# Minibinder mutations against a VapC family toxin

The target is a type II toxin-antitoxin system VapC family toxin from Endozoicomonadaceae.

Target sequence: MAQRRASMMANKGIKAAVIDTMVFAYGLLNETDFAEDSLTTIARTETIHVPDSIRAELTNVLWQWITQKSISVQTGLDVLQDASTLFSRVHPTEHYWREALILACEDKHPAYDTLFIAVAKGQNIPLVTYDKKLLKKYPDIAIRPDVYIRTL

Starting binder: DDEFRELVRAYREASRELAKRGASDEVRRRLRRIGIRFLRYLAKDDSEESRELAKRLARILRKIAKSKKKDPKDAVAALERFFREVLRRFRRR

Computed backbone of the complex, before any changes:
Amino acid sequence: MAQRRASMMANKGIKAAVIDTMVFAYGLLNETDFAEDSLTTIARTETIHVPDSIRAELTNVLWQWITQKSISVQTGLDVLQDASTLFSRVHPTEHYWREALILACEDKHPAYDTLFIAVAKGQNIPLVTYDKKLLKKYPDIAIRPDVYIRTL
Amino acid sequence: DDEFRELVRAYREASRELAKRGASDEVRRRLRRIGIRFLRYLAKDDSEESRELAKRLARILRKIAKSKKKDPKDAVAALERFFREVLRRFRRR
Repeated sequence: MAQRRASMMANKGIKAAVIDTMVFAYGLLNETDFAEDSLTTIARTETIHVPDSIRAELTNVLWQWITQKSISVQTGLDVLQDASTLFSRVHPTEHYWREALILACEDKHPAYDTLFIAVAKGQNIPLVTYDKKLLKKYPDIAIRPDVYIRTL
Repeated sequence: DDEFRELVRAYREASRELAKRGASDEVRRRLRRIGIRFLRYLAKDDSEESRELAKRLARILRKIAKSKKKDPKDAVAALERFFREVLRRFRRR
């Protein structure tokens, strides 16, 4: 039921969404079961919105995978470059950090995650994410990639 | 179309690296990233033809990414055939 409302937001005739960090990581590195849905999300979202904090988050994910020997440093650098070419609208943190803090306090959820929610709310578009807590807490906004691509 | 020409140049460079160095993990990932850019380029056109091409490309890119062989010849060959078809179609524009 909640995923249906997020799907309705995606069906407004505007292929725009906030896409979270892990969707880029899976779609660009292509080494997980999530890769197909993530790649399709990236490819078919005409206007990709992200908070500018995604650059730091993606860097940290890549550093973890490099440390685990899953990828090389050069692969990580290549992914950062490629991801930056895919962002359509990059939202400065200061545009949304007040709303993100309010949401984090009200819902007792980390502000890094509520920043993505705040951008999605402010733009009246869905947030595409695998994060189970976000999907549960913000069902009118957050949508899982496999559900989202069926609305395209 | 400047975006299309840039994508073709990127593909040709990656193809030369493939021929010179084989289908290493780095070359395969590079080809996949270029393919993602092509998918987005195709997705801008809402024609049935472009949607069909995008679906084929996505399958090829998935096969390249999931290959466990040192030389994923079948998937790379499919990618080369795909790009030849795209270049032929888009050259007429």

All structures and binding effects described here are computed, not measured.

## The binder's first two helices

The first mutant, R30→K, replaces a helix 2 arginine that has no stable contact with the target. Affinity is expected to stay about the same. The pose shifts, but the lysine finds no partner either, and the starting binder remains the best design so far.

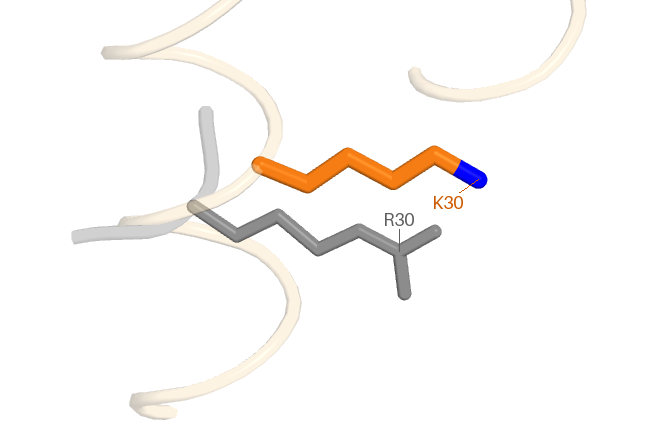
R30→K, with no target residue near enough to draw; close-ups show old side chains in gray, new ones in orange and target residues in blue. Here and below, any dashes link polar atoms that lie close in one sampled model; only those that persist from model to model count as bonds in the text.

K20→R changes a helix 1 residue that also lacks a regular partner. Again, no appreciable change in affinity is expected. The arginine stays unengaged, and although binder R62 gains a salt bridge with target D33, the mutation is not kept.

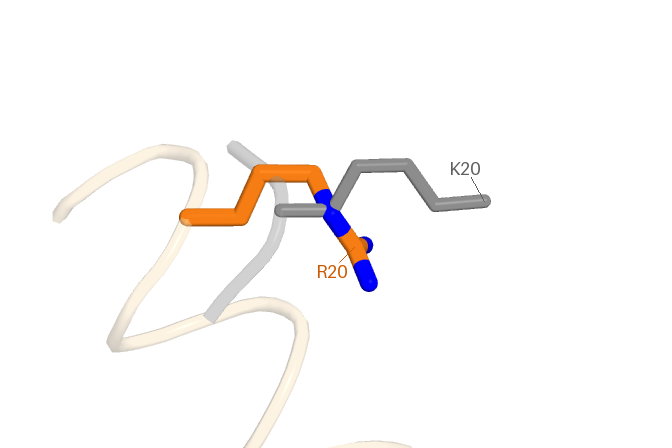
K20→R, with the old binder laid onto the new pose and no target residue in range.

## Where helices 2 and 3 meet the target

In L39→V/A65→M, the original helix 2 leucine rests against target L39 and A43, and the helix 3 alanine against target N30. The pair is expected to reduce affinity. No reliable pose emerges; valine may be too short for its nonpolar patch, or methionine may fit poorly beside N30.

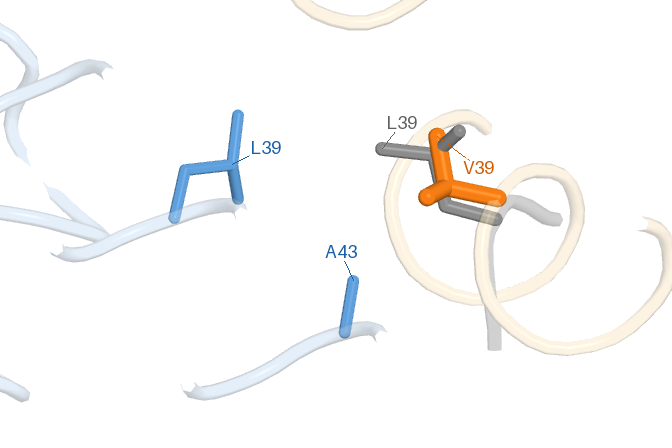
L39→V beside target L39 and A43.

R32→I/R33→G removes two helix 2 arginines, the first without a steady partner and the second salt-bridged to target D82. A reduction in affinity is expected, and the binder's placement becomes uncertain. Losing the charge pair is a plausible cause, as is glycine's tendency to loosen a helix.

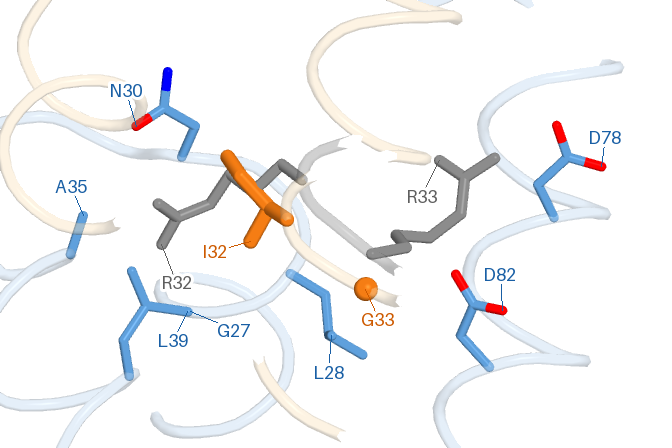
R32→I/R33→G, with nearby target residues including L28, D78 and D82.

R32→K/R33→Q/A43→G alters the same arginines, along with a helix 2 alanine lying against target R44. This mutant, too, is expected to reduce affinity. It has no dependable pose. Neutral glutamine cannot form the D82 salt bridge, which makes position 33 a shared suspect, though neither mutant changes it alone.

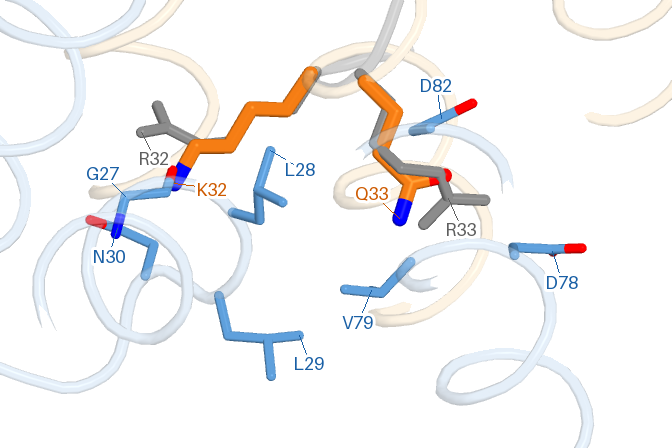
R32→K/R33→Q near target L28, D78 and D82.

R32→K/R62→L leaves R33 intact and replaces a helix 3 arginine that only brushes target N30 and E36. The expected effect is reduced affinity. The complex cannot be modelled with confidence, and the sparse original contacts explain little; leucine may suit this polar, acidic region poorly.

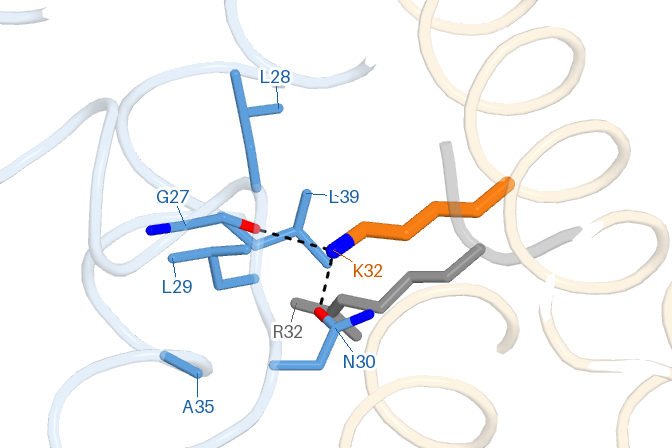
R32→K near target L28, N30 and L39.

A43→G/A58→I trims the alanine beside target R44 and enlarges a helix 3 alanine with no stable contact. Together they are expected to enhance affinity, and this mutant becomes the best design so far. G43 just grazes target A43 and R44, while I58 packs against target E36 and L39. The added nonpolar contact is the likelier source of the gain, although the two mutations are not separated.

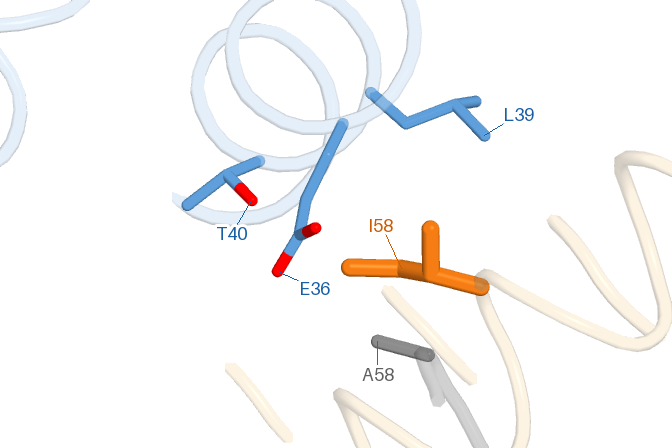
A58→I with target E36, L39 and T40.

## The target's backbone at I42–E46 and the region around N30

R40→K/R62→Y replaces two engaged arginines. Binder R40, in helix 2, hydrogen-bonds to the backbone of target I42, T45 and E46 and lies against target A43 and L86, while R62 now rests on target N30 and A35. The mutant is expected to reduce affinity and gives no trustworthy pose. Lysine keeps the charge but lacks the broad guanidinium group that can donate hydrogen bonds to several carbonyls at once. The tyrosine may also contribute.

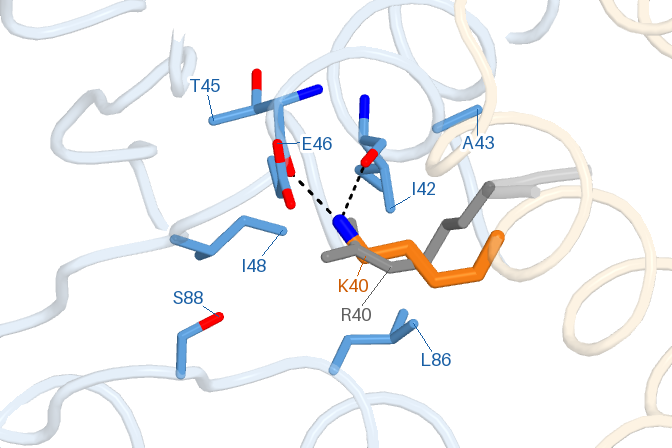
R40→K with target I42, T45, E46 and L86.

R29→P/R40→N/K68→I changes R40 again, together with a helix 2 arginine that packs and pairs with target D78, and an unengaged loop lysine. A large reduction in affinity is expected. No credible pose is found. Asparagine is probably too short to reproduce the backbone bonds, while proline removes a salt bridge and may distort the helix.

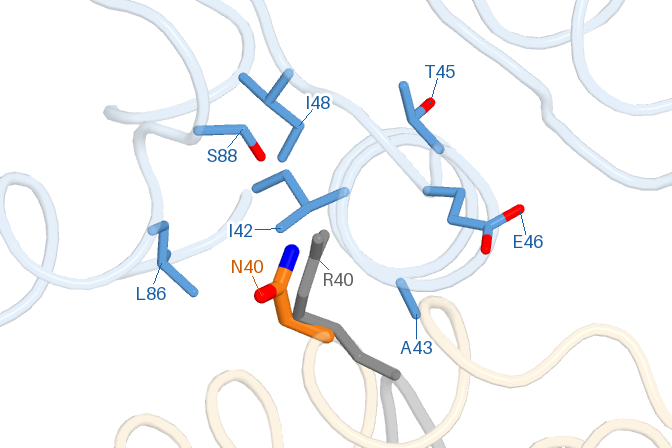
R40→N with target I42, T45, E46 and L86.

K68→L changes that loop lysine by itself and is expected to leave affinity essentially unchanged. The leucine makes no lasting contact either. Elsewhere, binder R51 gains a hydrogen bond to the backbone of target L152, and binder L39 loses target A43. The mutation is set aside.

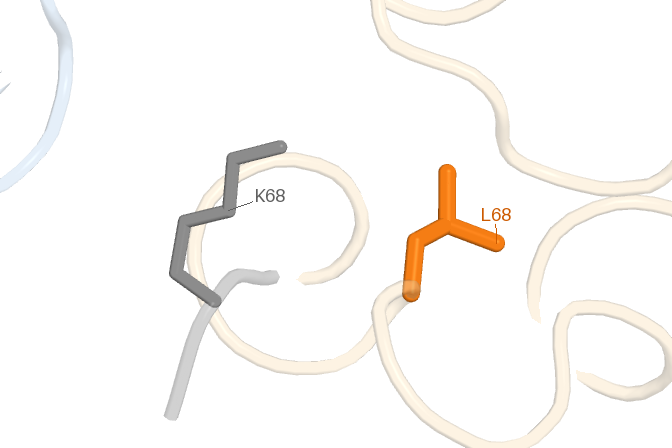
K68→L, with the old binder laid onto the new pose and no target residue nearby.

A65→Y/K66→H replaces the alanine on target N30 and a neighbouring lysine that skims target E31. Expected affinity hardly moves, so neither mutation is carried forward. Y65 still packs on N30, and H66 lightly touches N30 and E31. This site appears to accommodate a large ring without gaining from it.

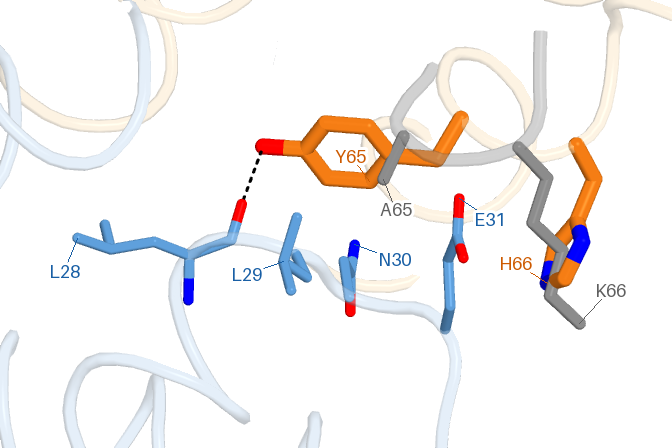
A65→Y/K66→H near target N30 and E31, with the old binder laid onto the new pose.

R40→Y/K55→Y exchanges the backbone-binding arginine and a helix 3 lysine in marginal contact with target E36. This combination is expected to reduce affinity sharply. The pose is unresolved. A rigid ring with one hydroxyl is unlikely to replace arginine's several hydrogen bonds, although Y55 may share responsibility.

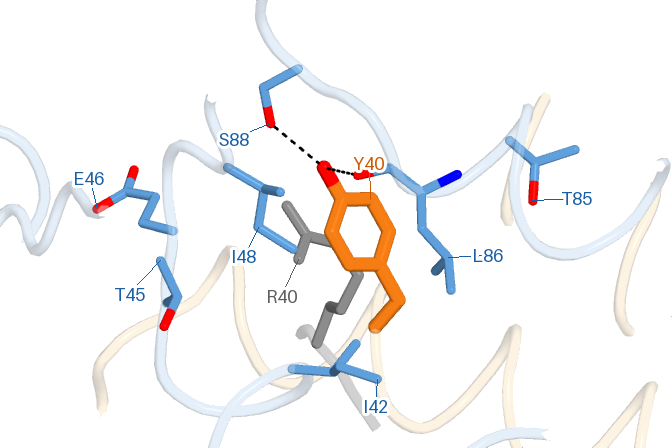
R40→Y with target I42, T45, E46 and L86.

## The target's surface from L28 to R44

A54→L enlarges a helix 3 alanine that has no steady contact. It is expected to enhance affinity and joins the best design so far. L54 packs against target A43 and R44, while binder L39 loses its contact with that alanine. As the only mutation, L54 accounts for the gain, probably by covering the alanine's methyl group and the nonpolar stem of the arginine.

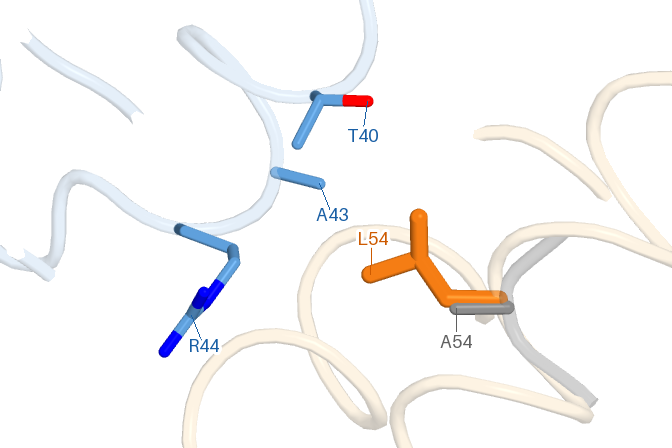
A54→L with target T40, A43 and R44.

L61→K puts a charge on a helix 3 position that only grazes target N30. Little change in affinity is expected, and it is not retained. Lysine touches N30 just as lightly. Binder R51 gains packing on target R44 and binder R59 pairs with target E36, but the binder's R33 loses its salt bridge to D82, so these changes may cancel.

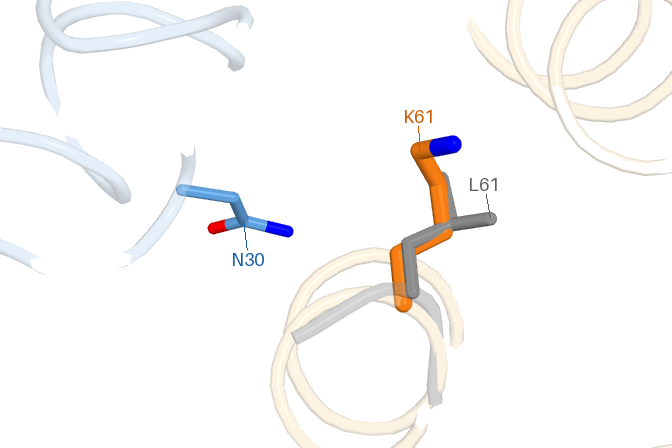
L61→K beside target N30.

I36→L/G43→P alters a helix 2 isoleucine packed against target L28 and L86, and the glycine close to target A43 and R44. Affinity is expected to be reduced. L36 contacts target L28 and D82, while P43 has no stable partner. Binder K44 gains contacts with target A43 and E46, and binder L39 trades target L39 for A43, but R40 loses its packing on target I42. Proline may disturb the helix just beyond R40.

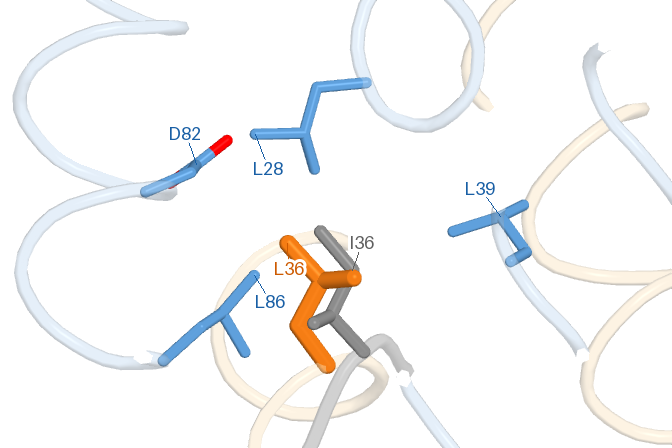
I36→L with target L28, L39, D82 and L86.

I36→L/L61→R combines the same mutation at 36 with another replacement of the leucine near target N30. This pairing is expected to enhance affinity, making it the best design so far. L36 keeps target L28 and L86 and adds D82, while R61 lightly touches target L28, N30 and L39. Either could supply the gain. Leucine's acceptability here strengthens the suspicion that proline harmed the previous mutant.

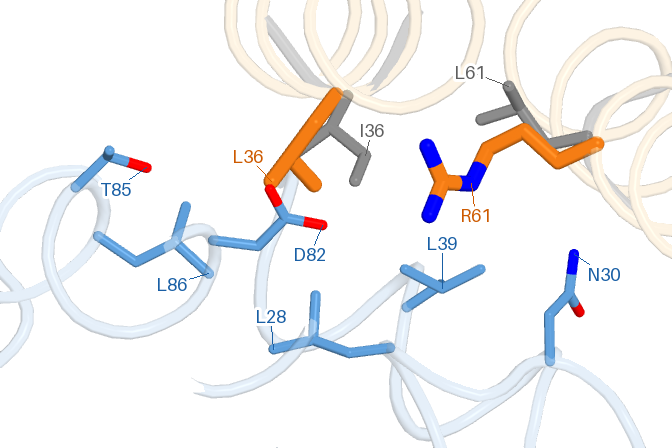
I36→L/L61→R with target L28, N30, L39, D82 and L86.

D46→S/I58→Q changes a loop aspartate that brushes target R44, and the isoleucine that packs on target E36 and L39 and now makes a backbone hydrogen bond with target N30. The mutant is expected to reduce affinity. S46 still brushes R44; Q58 keeps the packing and hydrogen-bonds to target T40 instead of N30. Binder R40 gains target A43 as L54 loses it. A polar amide may cover target L39 less favorably, and removing a negative charge near R44 could also matter.

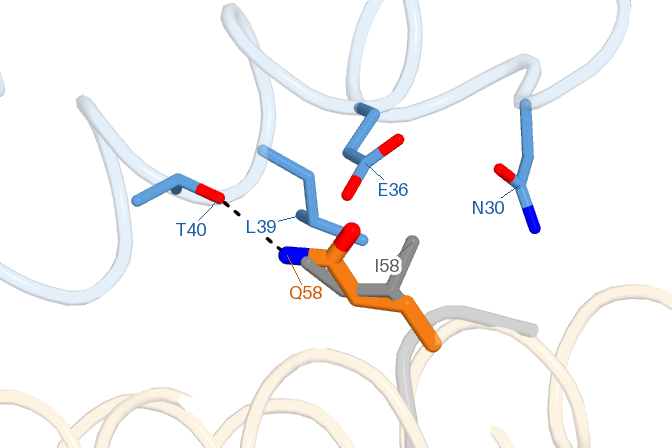
I58→Q with target N30, E36, L39 and T40.

## The acidic residues D78, D82 and E31

R30→I/R32→L/K66→R replaces two residues without steady contacts, R30 and K66, and also R32, which by now packs on target D78 and forms salt bridges with D78 and D82. The three together are expected to enhance affinity and are kept. Neither I30 nor L32 has a stable partner, but R66 hydrogen-bonds to the backbone of target E31. Binder R33 gains packing on target Q81, binder L39 on target A43, and R40 on target I48. These contacts may outweigh the lost salt bridges, though no single mutation can be credited.

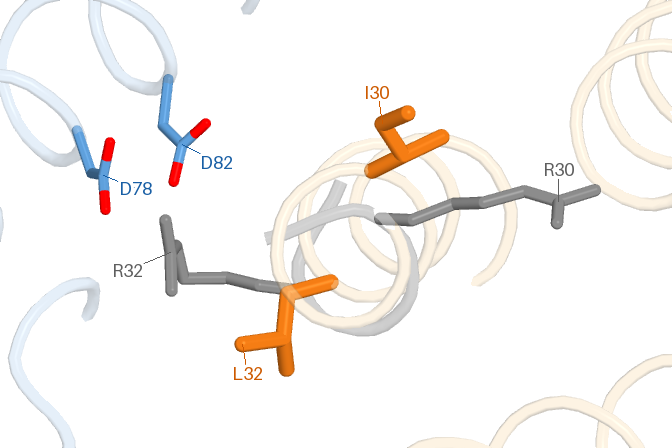
R32→L/R30→I with target D78 and D82.

## The interface as a whole

This last mutant is the best overall. It carries R30→I/R32→L/I36→L/A43→G/A54→L/A58→I/L61→R/K66→R, has a confidently predicted interface, and is expected to enhance affinity greatly over the starting binder.

Final binder: DDEFRELVRAYREASRELAKRGASDEVRRILLRIGLRFLRYLGKDDSEESRELLKRLIRIRRKIARSKKKDPKDAVAALERFFREVLRRFRRR

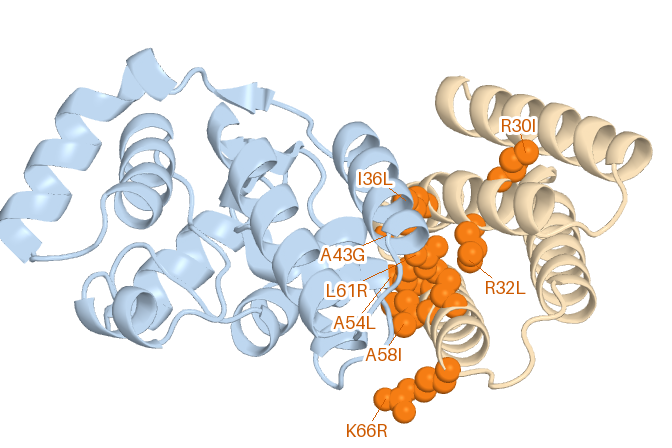
The final complex, with the target pale blue, the binder pale orange and side chains that differ from the start as orange spheres.

The predictions favor nonpolar packing from binder helices 2 and 3: leucine at 36 against target L28 and D82, leucine at 39 against target L39 and A43, leucine at 54 over target A43 and R44, and isoleucine at 58 against target E36 and L39. Position 54 offers the clearest evidence for filling unused space.

They also favor arginine at binder position 40, bonded to the backbone of target I42, T45 and E46. Every mutant replacing it fares worse, though each carries other mutations. The same qualified case supports keeping binder R33, which ends up on target Q81, and R62, which pairs with target D33 and bonds to the T32 backbone. Binder R61 and A65 cover target N30, and R66 reaches the E31 backbone.

The predictions argue against proline in helix 2 and, more tentatively, against shortening binder L39 or making position 58 polar. Single mutations at unengaged positions 20, 30 and 68 offer little, and salt bridges to target D78 and D82 need not all be preserved when packing and backbone hydrogen bonds improve elsewhere.